# Nanobody design against an HTH asnC-type domain-containing protein

The target was an HTH asnC-type domain-containing protein from Pseudomonadota.

Target sequence: MAEIGKVVGLSGPAVGERLRRLQSDGVIEGFTVRVDAQTLGYTLEAIVRIKPRSKQLHNVERMIRDETRFTSCDRVTGDDCFIARLALVSVAELDDILLPLHERAETHTSIVKSSLLRNRMPGLSPEKKGA

Starting nanobody, numbered sequentially: EVQLVESGGGLVQTGDSLRLSCAASGSTFGIGSMAWFRQAPGKQRELVARVYDSGVLYYADFAKVRFTISRDTAKQTVYLQMSSLRPEDTAVYYCAVYIGILRYWGQGTQVTVSS

Here is the predicted structure of the unmutated complex.
């Protein structure tokens, strides 16, 4: 608050009030922090495709939600597959997470070797008008 | 503040049984799954059994026949009934509880199985 206030010429409390109004108006959806998982000790990342067996979709969804190592999970079109990301301390953790799922789903796992792009925002407009 | 109270460990003979328990308290959010892990000297901590919020159970291969995990939802307590214990089961056993995006660990209870 104080640093923003210096830039815009407002007190800390006044900045706080302005931010609350922007959030109330829906311009700001919320506030968060981004933390580097490697500094927390998660030295490995994996991408997992998860295809639930017949009638297991709900169970698999709940198991995924319950497993804290999953950092994201999207349900994708096609064969009712999930594509999920794991933050891991070691390769040994994969069995702890995936073996329970194998009774109810097929899984295919890739360890991330490196990331070419991370969390890049799309353009503010899908198309730019000419100058 | 989440607190985990583990009990039931000890020194036993080959072939004996033990029942571990772990009571969770202090959570304002619902408890998801509860699990038991173990760590033998010089080895990595490994999953023994897990009971998911849905009631789904998982057992590691070494545990499938001899161990039973169960949960008392009213007491938020997880149990591990261990039977036909072997020296190879000697380890510190840790309770794990999953709440929201966090996993909480107990301090561990020693199980020692002498031949």
């Amino acid at each position: 608050m104080a640093e923003i206030g210096k830039v815009v010429g407002l007190s800390g409390p006044a900045v706080g009030e302005r931010l609350r109004r922007l959030q109330s108006d829906g311009v700001i959806e919320g506030f968060t922090v981004r933390v580097d998982a490697q500094t927390l000790g998660y030295t490995l990342e994996a991408i997992v495709r998860i295809k639930p067996r017949s009638k297991q979709l709900h169970n698999v969804e709940r198991m995924i939600r319950d497993e804290t190592r999953f950092t994201s999970c999207d349900r994708v079109t096609g064969d009712d597959c999930f594509i999920a990301r794991l933050a891991l301390v070691s390769v040994a953790e994969l069995d702890d997470i995936l073996l329970p799922l194998h009774e109810r789903a097929e899984t295919h796992t890739s360890i991330v070797k490196s990331s070419l792009l991370r969390n890049r925002m799309p353009g503010l407009s899908p198309e730019k008008k000419g100058a | 503040e989440v607190q985990l109270v583990e009990s039931g460990g000890g020194l036993v003979q080959t072939g004996d049984s033990l029942r571990l328990s772990c009571a969770a308290s202090g959570s304002t959010f619902g408890i998801g799954s509860m699990a038991w892990f173990r760590q033998a000297p010089g080895k990595q901590r490994e999953l023994v059994a897990r009971v998911y919020d849905s009631g789904v159970l998982y057992y590691a291969d070494f545990a499938k026949v001899r161990f039973t995990i169960s949960r008392d939802t009213a007491k938020q307590t997880v149990y591990l009934q261990m039977s036909s214990l072997r020296p190879e089961d000697t380890a510190v056993y840790y309770c794990a509880v999953y709440i929201g995006i966090l996993r909480y660990w107990g301090q561990g209870t020693q199980v020692t199985v002498s031949s």

All structures and binding effects were computed from a model of the interface, not measured.

## The CDR3 edge and the target's helical face

Round 1 made I101Q in CDR3, where the nanobody's Ile101 only grazed the target's Thr68. Set against the starting design, the variant was predicted to bind better and became the template for further substitutions. Gln101 grazed the same residue, so the contacts did not explain the gain.

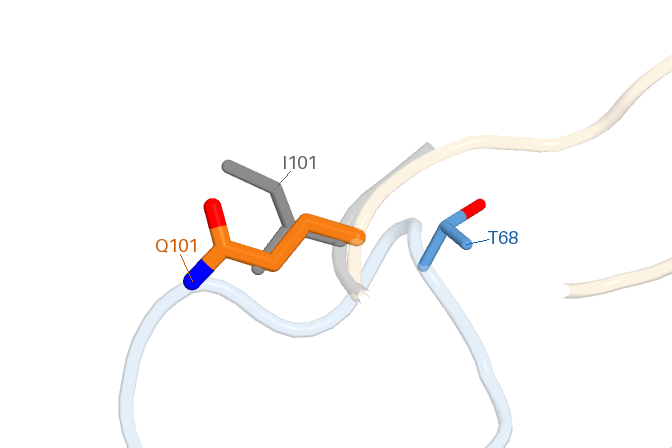
I101Q beside the target's Thr68, with the old side chain gray, the new one orange and target residues blue. Each close-up shows one of several predicted models, with close polar atoms joined by dashes; the text goes by what most predictions agree on, which may be fewer bonds.

Round 2 tried V56I+Q101Y. Val56 in CDR2 lay against the target's Asn59, Met63 and Arg104, while Gln101 skimmed Thr68. The predicted affinity exceeded the template's, and both substitutions were kept. Ile56 and Tyr101 had the same partners as before. The larger isoleucine may have filled the space beside Met63 better, but neither change was tested alone.

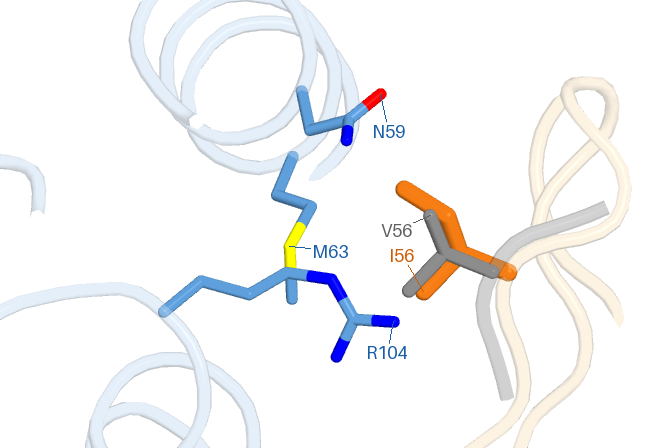
V56I with the target's Asn59, Met63 and Arg104.

Round 3 introduced R50D+R103N. Arg50 in CDR2 formed salt bridges with the target's Asp66 and Glu67. Arg103 in CDR3 paired with the target's Glu93, though it also sat near the like-charged Arg69. Binding was expected to fall sharply, and the template stood. The variant could not be placed reliably, plausibly because both positive charges were gone and Asp50 would face acidic residues.

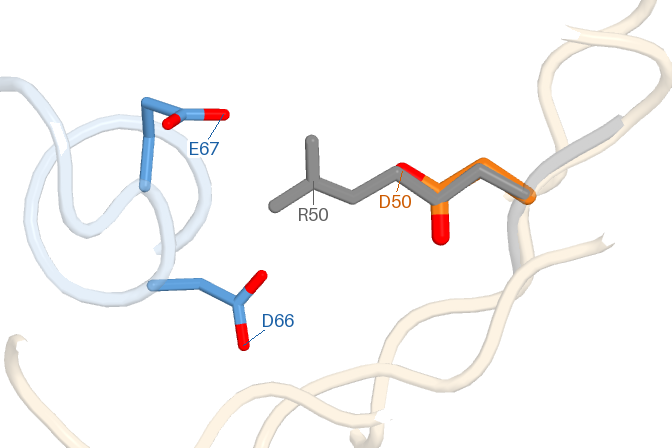
R50D overlaid on the template's pose, with the target's Asp66 and Glu67.

Round 4 made L57F+G100K. Leu57 in CDR2 brushed the target's Glu103, and Gly100 in CDR3 brushed Thr68. In the model, binding was indistinguishable from the template's, so neither was adopted. Phe57 and Lys100 remained just as peripheral, which probably left their larger side chains little to contribute.

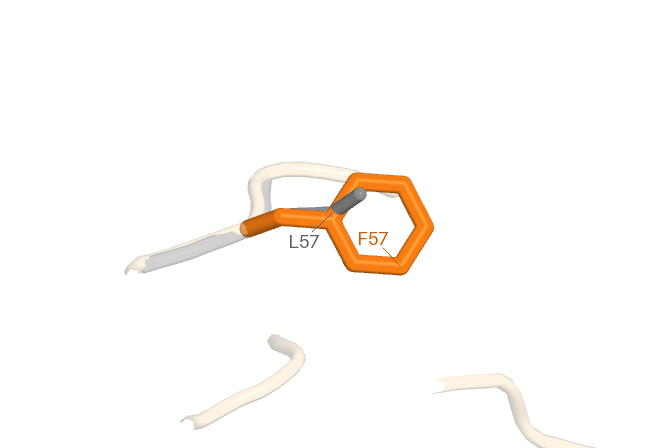
L57F, with no target residue near enough to draw.

## Around the target's Asp66

Round 5 tried S33N+D53S. Ser33 in CDR1 hydrogen-bonded to the target's Asp66 through backbone and side chain, and Asp53 in CDR2 formed a salt bridge with the target's Arg62. The pair's computed affinity surpassed the template's, making this variant the new template.

Asn33 rested against Asp66 and hydrogen-bonded to its backbone. Ser53 lost the salt bridge but bonded to Asp66 through both backbone and hydroxyl. The nanobody's Arg50 exchanged its Asp66 salt bridge for a hydrogen bond to that residue's backbone, while Tyr52 and Tyr58 gained packing on the target's Pro100 and Glu103, respectively. Neutral donors may have suited the surroundings of Asp66 better than a second carboxylate did, though the credit belonged to the pair.

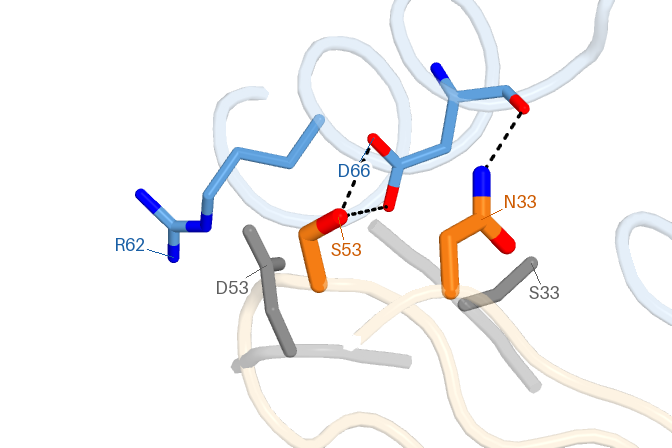
S33N+D53S with the target's Arg62 and Asp66.

Round 6 introduced Y52E+S53N in CDR2. Tyr52 lay across the target's Met63, Asp66 and Pro100, and Ser53 hydrogen-bonded to Asp66. Predicted binding dropped steeply, and the pair was discarded. No dependable binding mode emerged. Glutamate would remove the ring from a partly nonpolar patch and bring negative charge near Asp66, while Asn53 may have fitted poorly too.

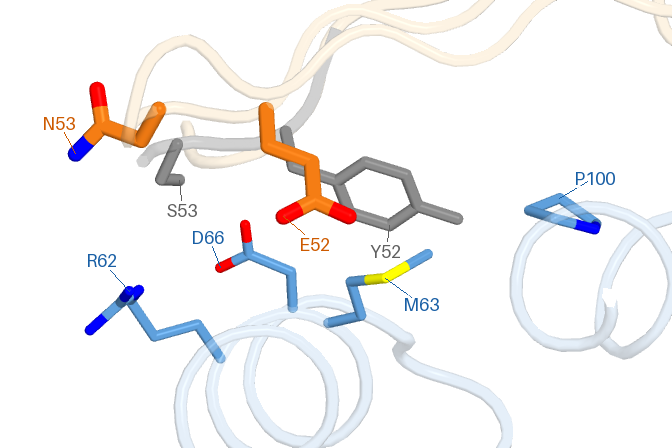
Y52E+S53N overlaid on the template's pose, with the target's Arg62, Met63, Asp66 and Pro100.

Round 7 made N33S+Y98R. Asn33 held the target's Asp66, and Tyr98 in CDR3 leaned on Thr68. The variant was modelled as a far poorer binder than the template and was dropped. Its position on the target was uncertain. Earlier designs had accommodated Ser33, which cast suspicion on losing the Tyr98 ring, but the effects were not separated.

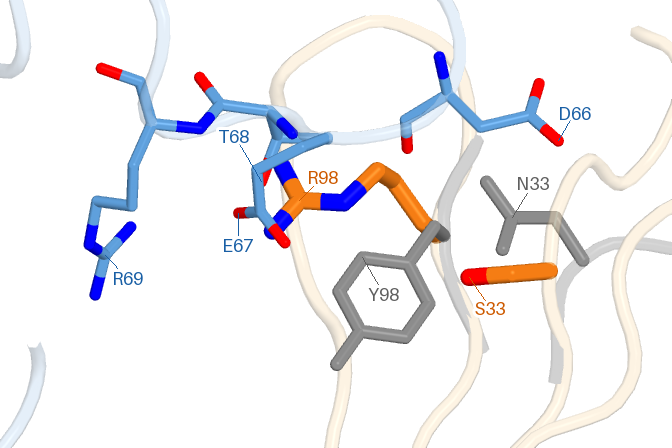
N33S+Y98R overlaid on the template's pose, with the target's Asp66, Glu67, Thr68 and Arg69.

## The CDR2 flank and the CDR3 edge

Round 8 tested L57V, where the nanobody's Leu57 now made only glancing contact with the target's Arg104. The predicted affinity trailed the template's by a wide margin, and leucine stayed. Val57 skimmed the target's Glu103 and Arg104, and framework Leu47 gained contact with Pro100. However, Asn33 lost its packing on the target's Asp66, and Arg50 its hydrogen bond to that backbone. Valine branches close to the main chain and may have shifted CDR2 enough to loosen these contacts.

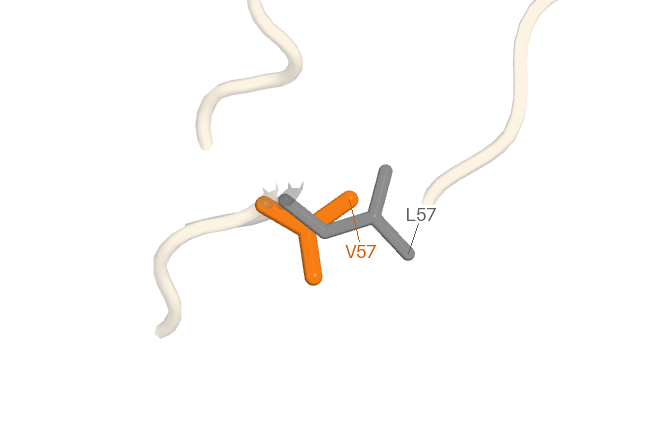
L57V, with no target residue within drawing range.

Round 9 tried L57M+Y101L, replacing residues that grazed the target's Arg104 and Thr68, respectively. Binding was expected to stay level, and the template was retained. Met57 brushed Glu103 and Arg104, and Leu101 brushed Thr68. The nanobody's Leu47 again reached Pro100, but the Asp66 contacts survived. Like leucine and phenylalanine, methionine lacks valine's early branch, which may explain its tolerance.

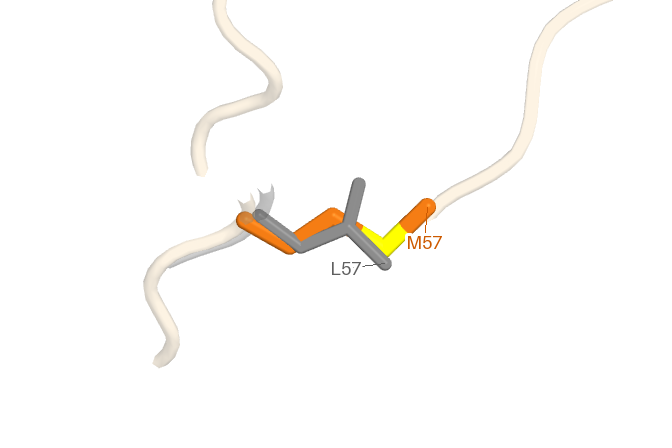
L57M, with no target residue close enough to show.

Round 10 introduced Y101F+L102K at CDR3 positions that both lightly touched the target's Thr68. Against the template, predicted binding was far inferior, and the pair was set aside. The model could not settle on a complex. Since position 101 had accepted varied side chains, Lys102 was the likelier cause, although such faint contacts did not explain the loss.

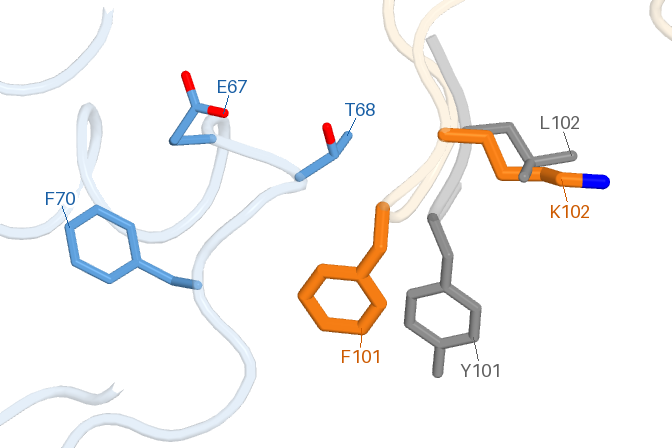
Y101F+L102K overlaid on the template's pose, with the target's Glu67, Thr68 and Phe70.

Round 11 made Y58F in CDR2, where Tyr58 covered the target's Leu99, Pro100 and Glu103. The computed affinity roughly equalled the template's, and tyrosine was kept. Phe58 covered the same residues, suggesting that the ring did the work and the hydroxyl was dispensable.

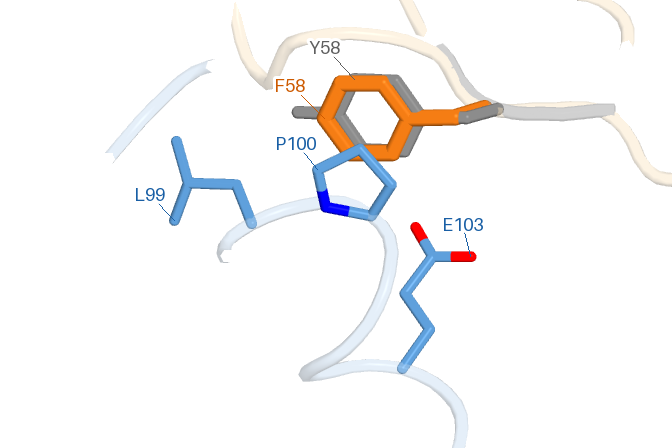
Y58F with the target's Leu99, Pro100 and Glu103.

Round 12 tested Y101V, again at the nanobody's marginal contact with the target's Thr68. Binding was expected to remain about the same, so the template did not change. Val101 touched Thr68 just as lightly, implying that an aromatic ring added little here.

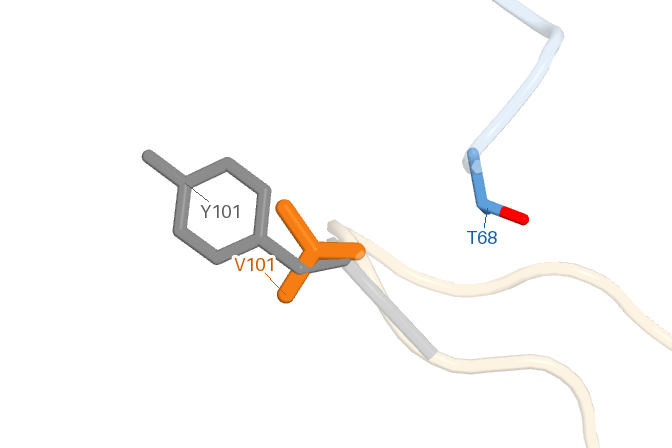
Y101V beside the target's Thr68.

## CDR1 and CDR2 at the target's Met63, Asp66 and Glu67

Round 13 tried R50K+S53D. Arg50 bonded to the backbone of the target's Asp66 and paired with Glu67, while Ser53 hydrogen-bonded to Asp66. The variant was predicted to bind less well than the template and was not adopted.

Lys50 kept the salt bridge but lost the backbone bond. Asp53 still bonded to Asp66 through its own backbone, but placed like charges together. The nanobody's Ser54 gained hydrogen bonds to Asp66 and Leu47 reached Pro100, while Tyr98 left Thr68. Repulsion and the lost contacts probably outweighed these gains.

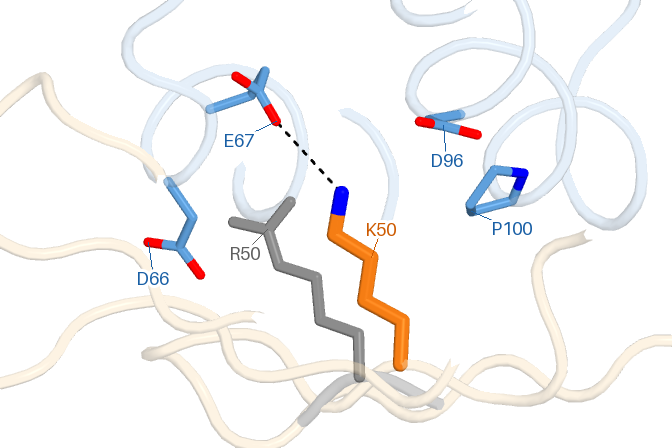
R50K with the target's Asp66, Glu67, Asp96 and Pro100.

Round 14 introduced Y52N+L102N. Tyr52 spanned the target's Met63, Asp66 and Pro100, and Leu102 grazed Thr68. Modelled affinity fell far short of the template's, and both original residues stayed. No credible placement was found. Asparagine probably could not cover the tyrosine's patch, though losing Leu102 may also have mattered.

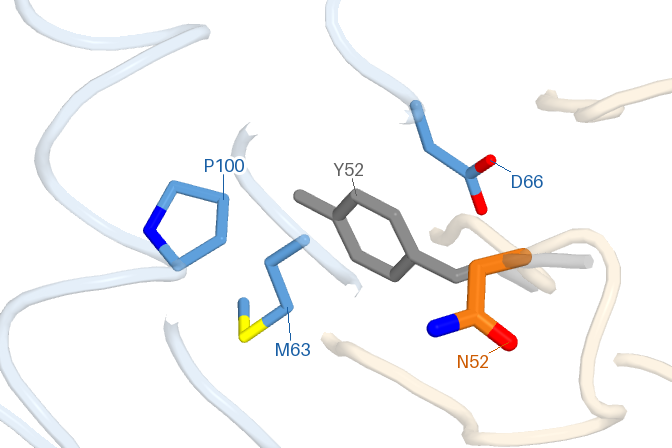
Y52N overlaid on the template's pose, with the target's Met63, Asp66 and Pro100.

Round 15 made N33Q+G100L. Asn33 sat against the target's Asp66 and bonded to its backbone, while Gly100 skimmed Thr68. Binding was expected to weaken greatly, and the template held. The predicted arrangement was unreliable. Glutamine may have been too long for the site. Position 100 had earlier accepted lysine, although that did not rule out harm from leucine.

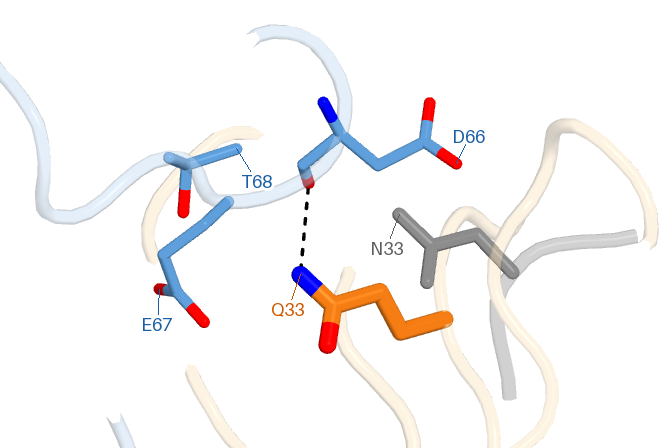
N33Q with the target's Asp66, Glu67 and Thr68.

Round 16 tried N33H+Y52N, replacing two nanobody residues that met the target's Asp66, with Tyr52 also covering Met63 and Pro100. Compared with the template, predicted binding was much weaker, and the pair was rejected. The variant had no well-defined position on the target. A bulkier residue at 33 and a missing ring at 52 could each have disrupted the interface.

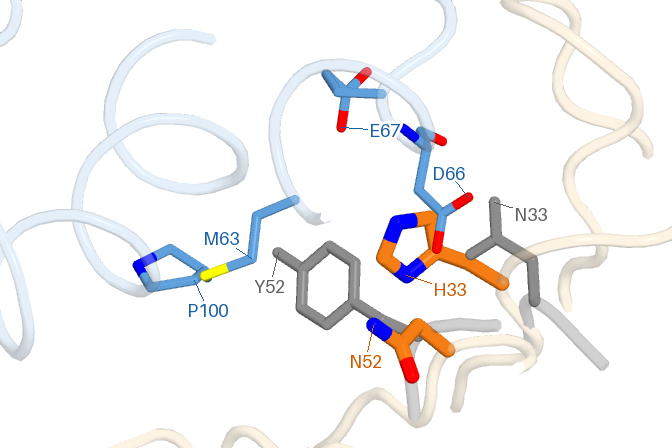
N33H+Y52N overlaid on the template's pose, with the target's Met63, Asp66, Glu67 and Pro100.

## The whole interface

The best design was the round 5 template, carrying S33N+D53S+V56I+I101Y. It was predicted to bind far better than the starting nanobody, with moderate confidence in the modelled interface.

Final sequence: EVQLVESGGGLVQTGDSLRLSCAASGSTFGIGNMAWFRQAPGKQRELVARVYSSGILYYADFAKVRFTISRDTAKQTVYLQMSSLRPEDTAVYYCAVYIGYLRYWGQGTQVTVSS

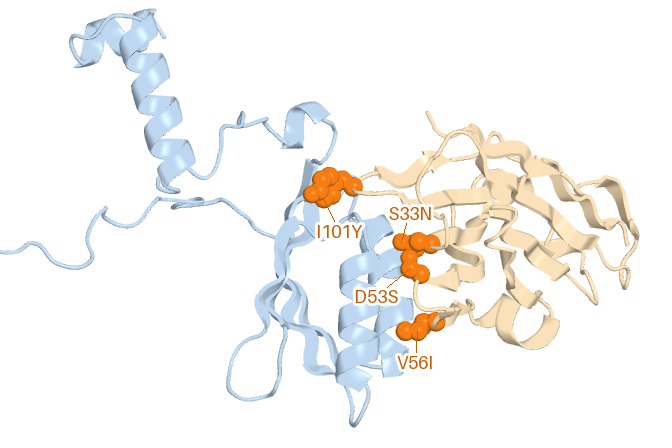
The final complex, with the target pale blue, the nanobody pale orange and side chains that differ from the start as orange spheres.

The predictions favored surrounding the target's Asp66 with compact, neutral hydrogen-bonding residues, Asn33 and Ser53, alongside Arg50, which also paired with the target's Glu67. On the target's helices, they favored Tyr52 over Met63 and Pro100, an aliphatic residue such as Ile56 against Asn59 and Met63, and tyrosine or phenylalanine at 58 over Leu99 and Pro100. The nanobody's Tyr98 on Thr68, Arg103 at Glu93, and framework Phe37 and Leu47 on Asp96 flanked this core. Position 101 accepted several side chains.

The predictions argued against valine at nanobody position 57. They also disfavored acidic residues facing Asp66 and Glu67, side chains larger than asparagine at 33, and the loss of Tyr52, Tyr98 or Leu102, although that evidence came only from paired substitutions.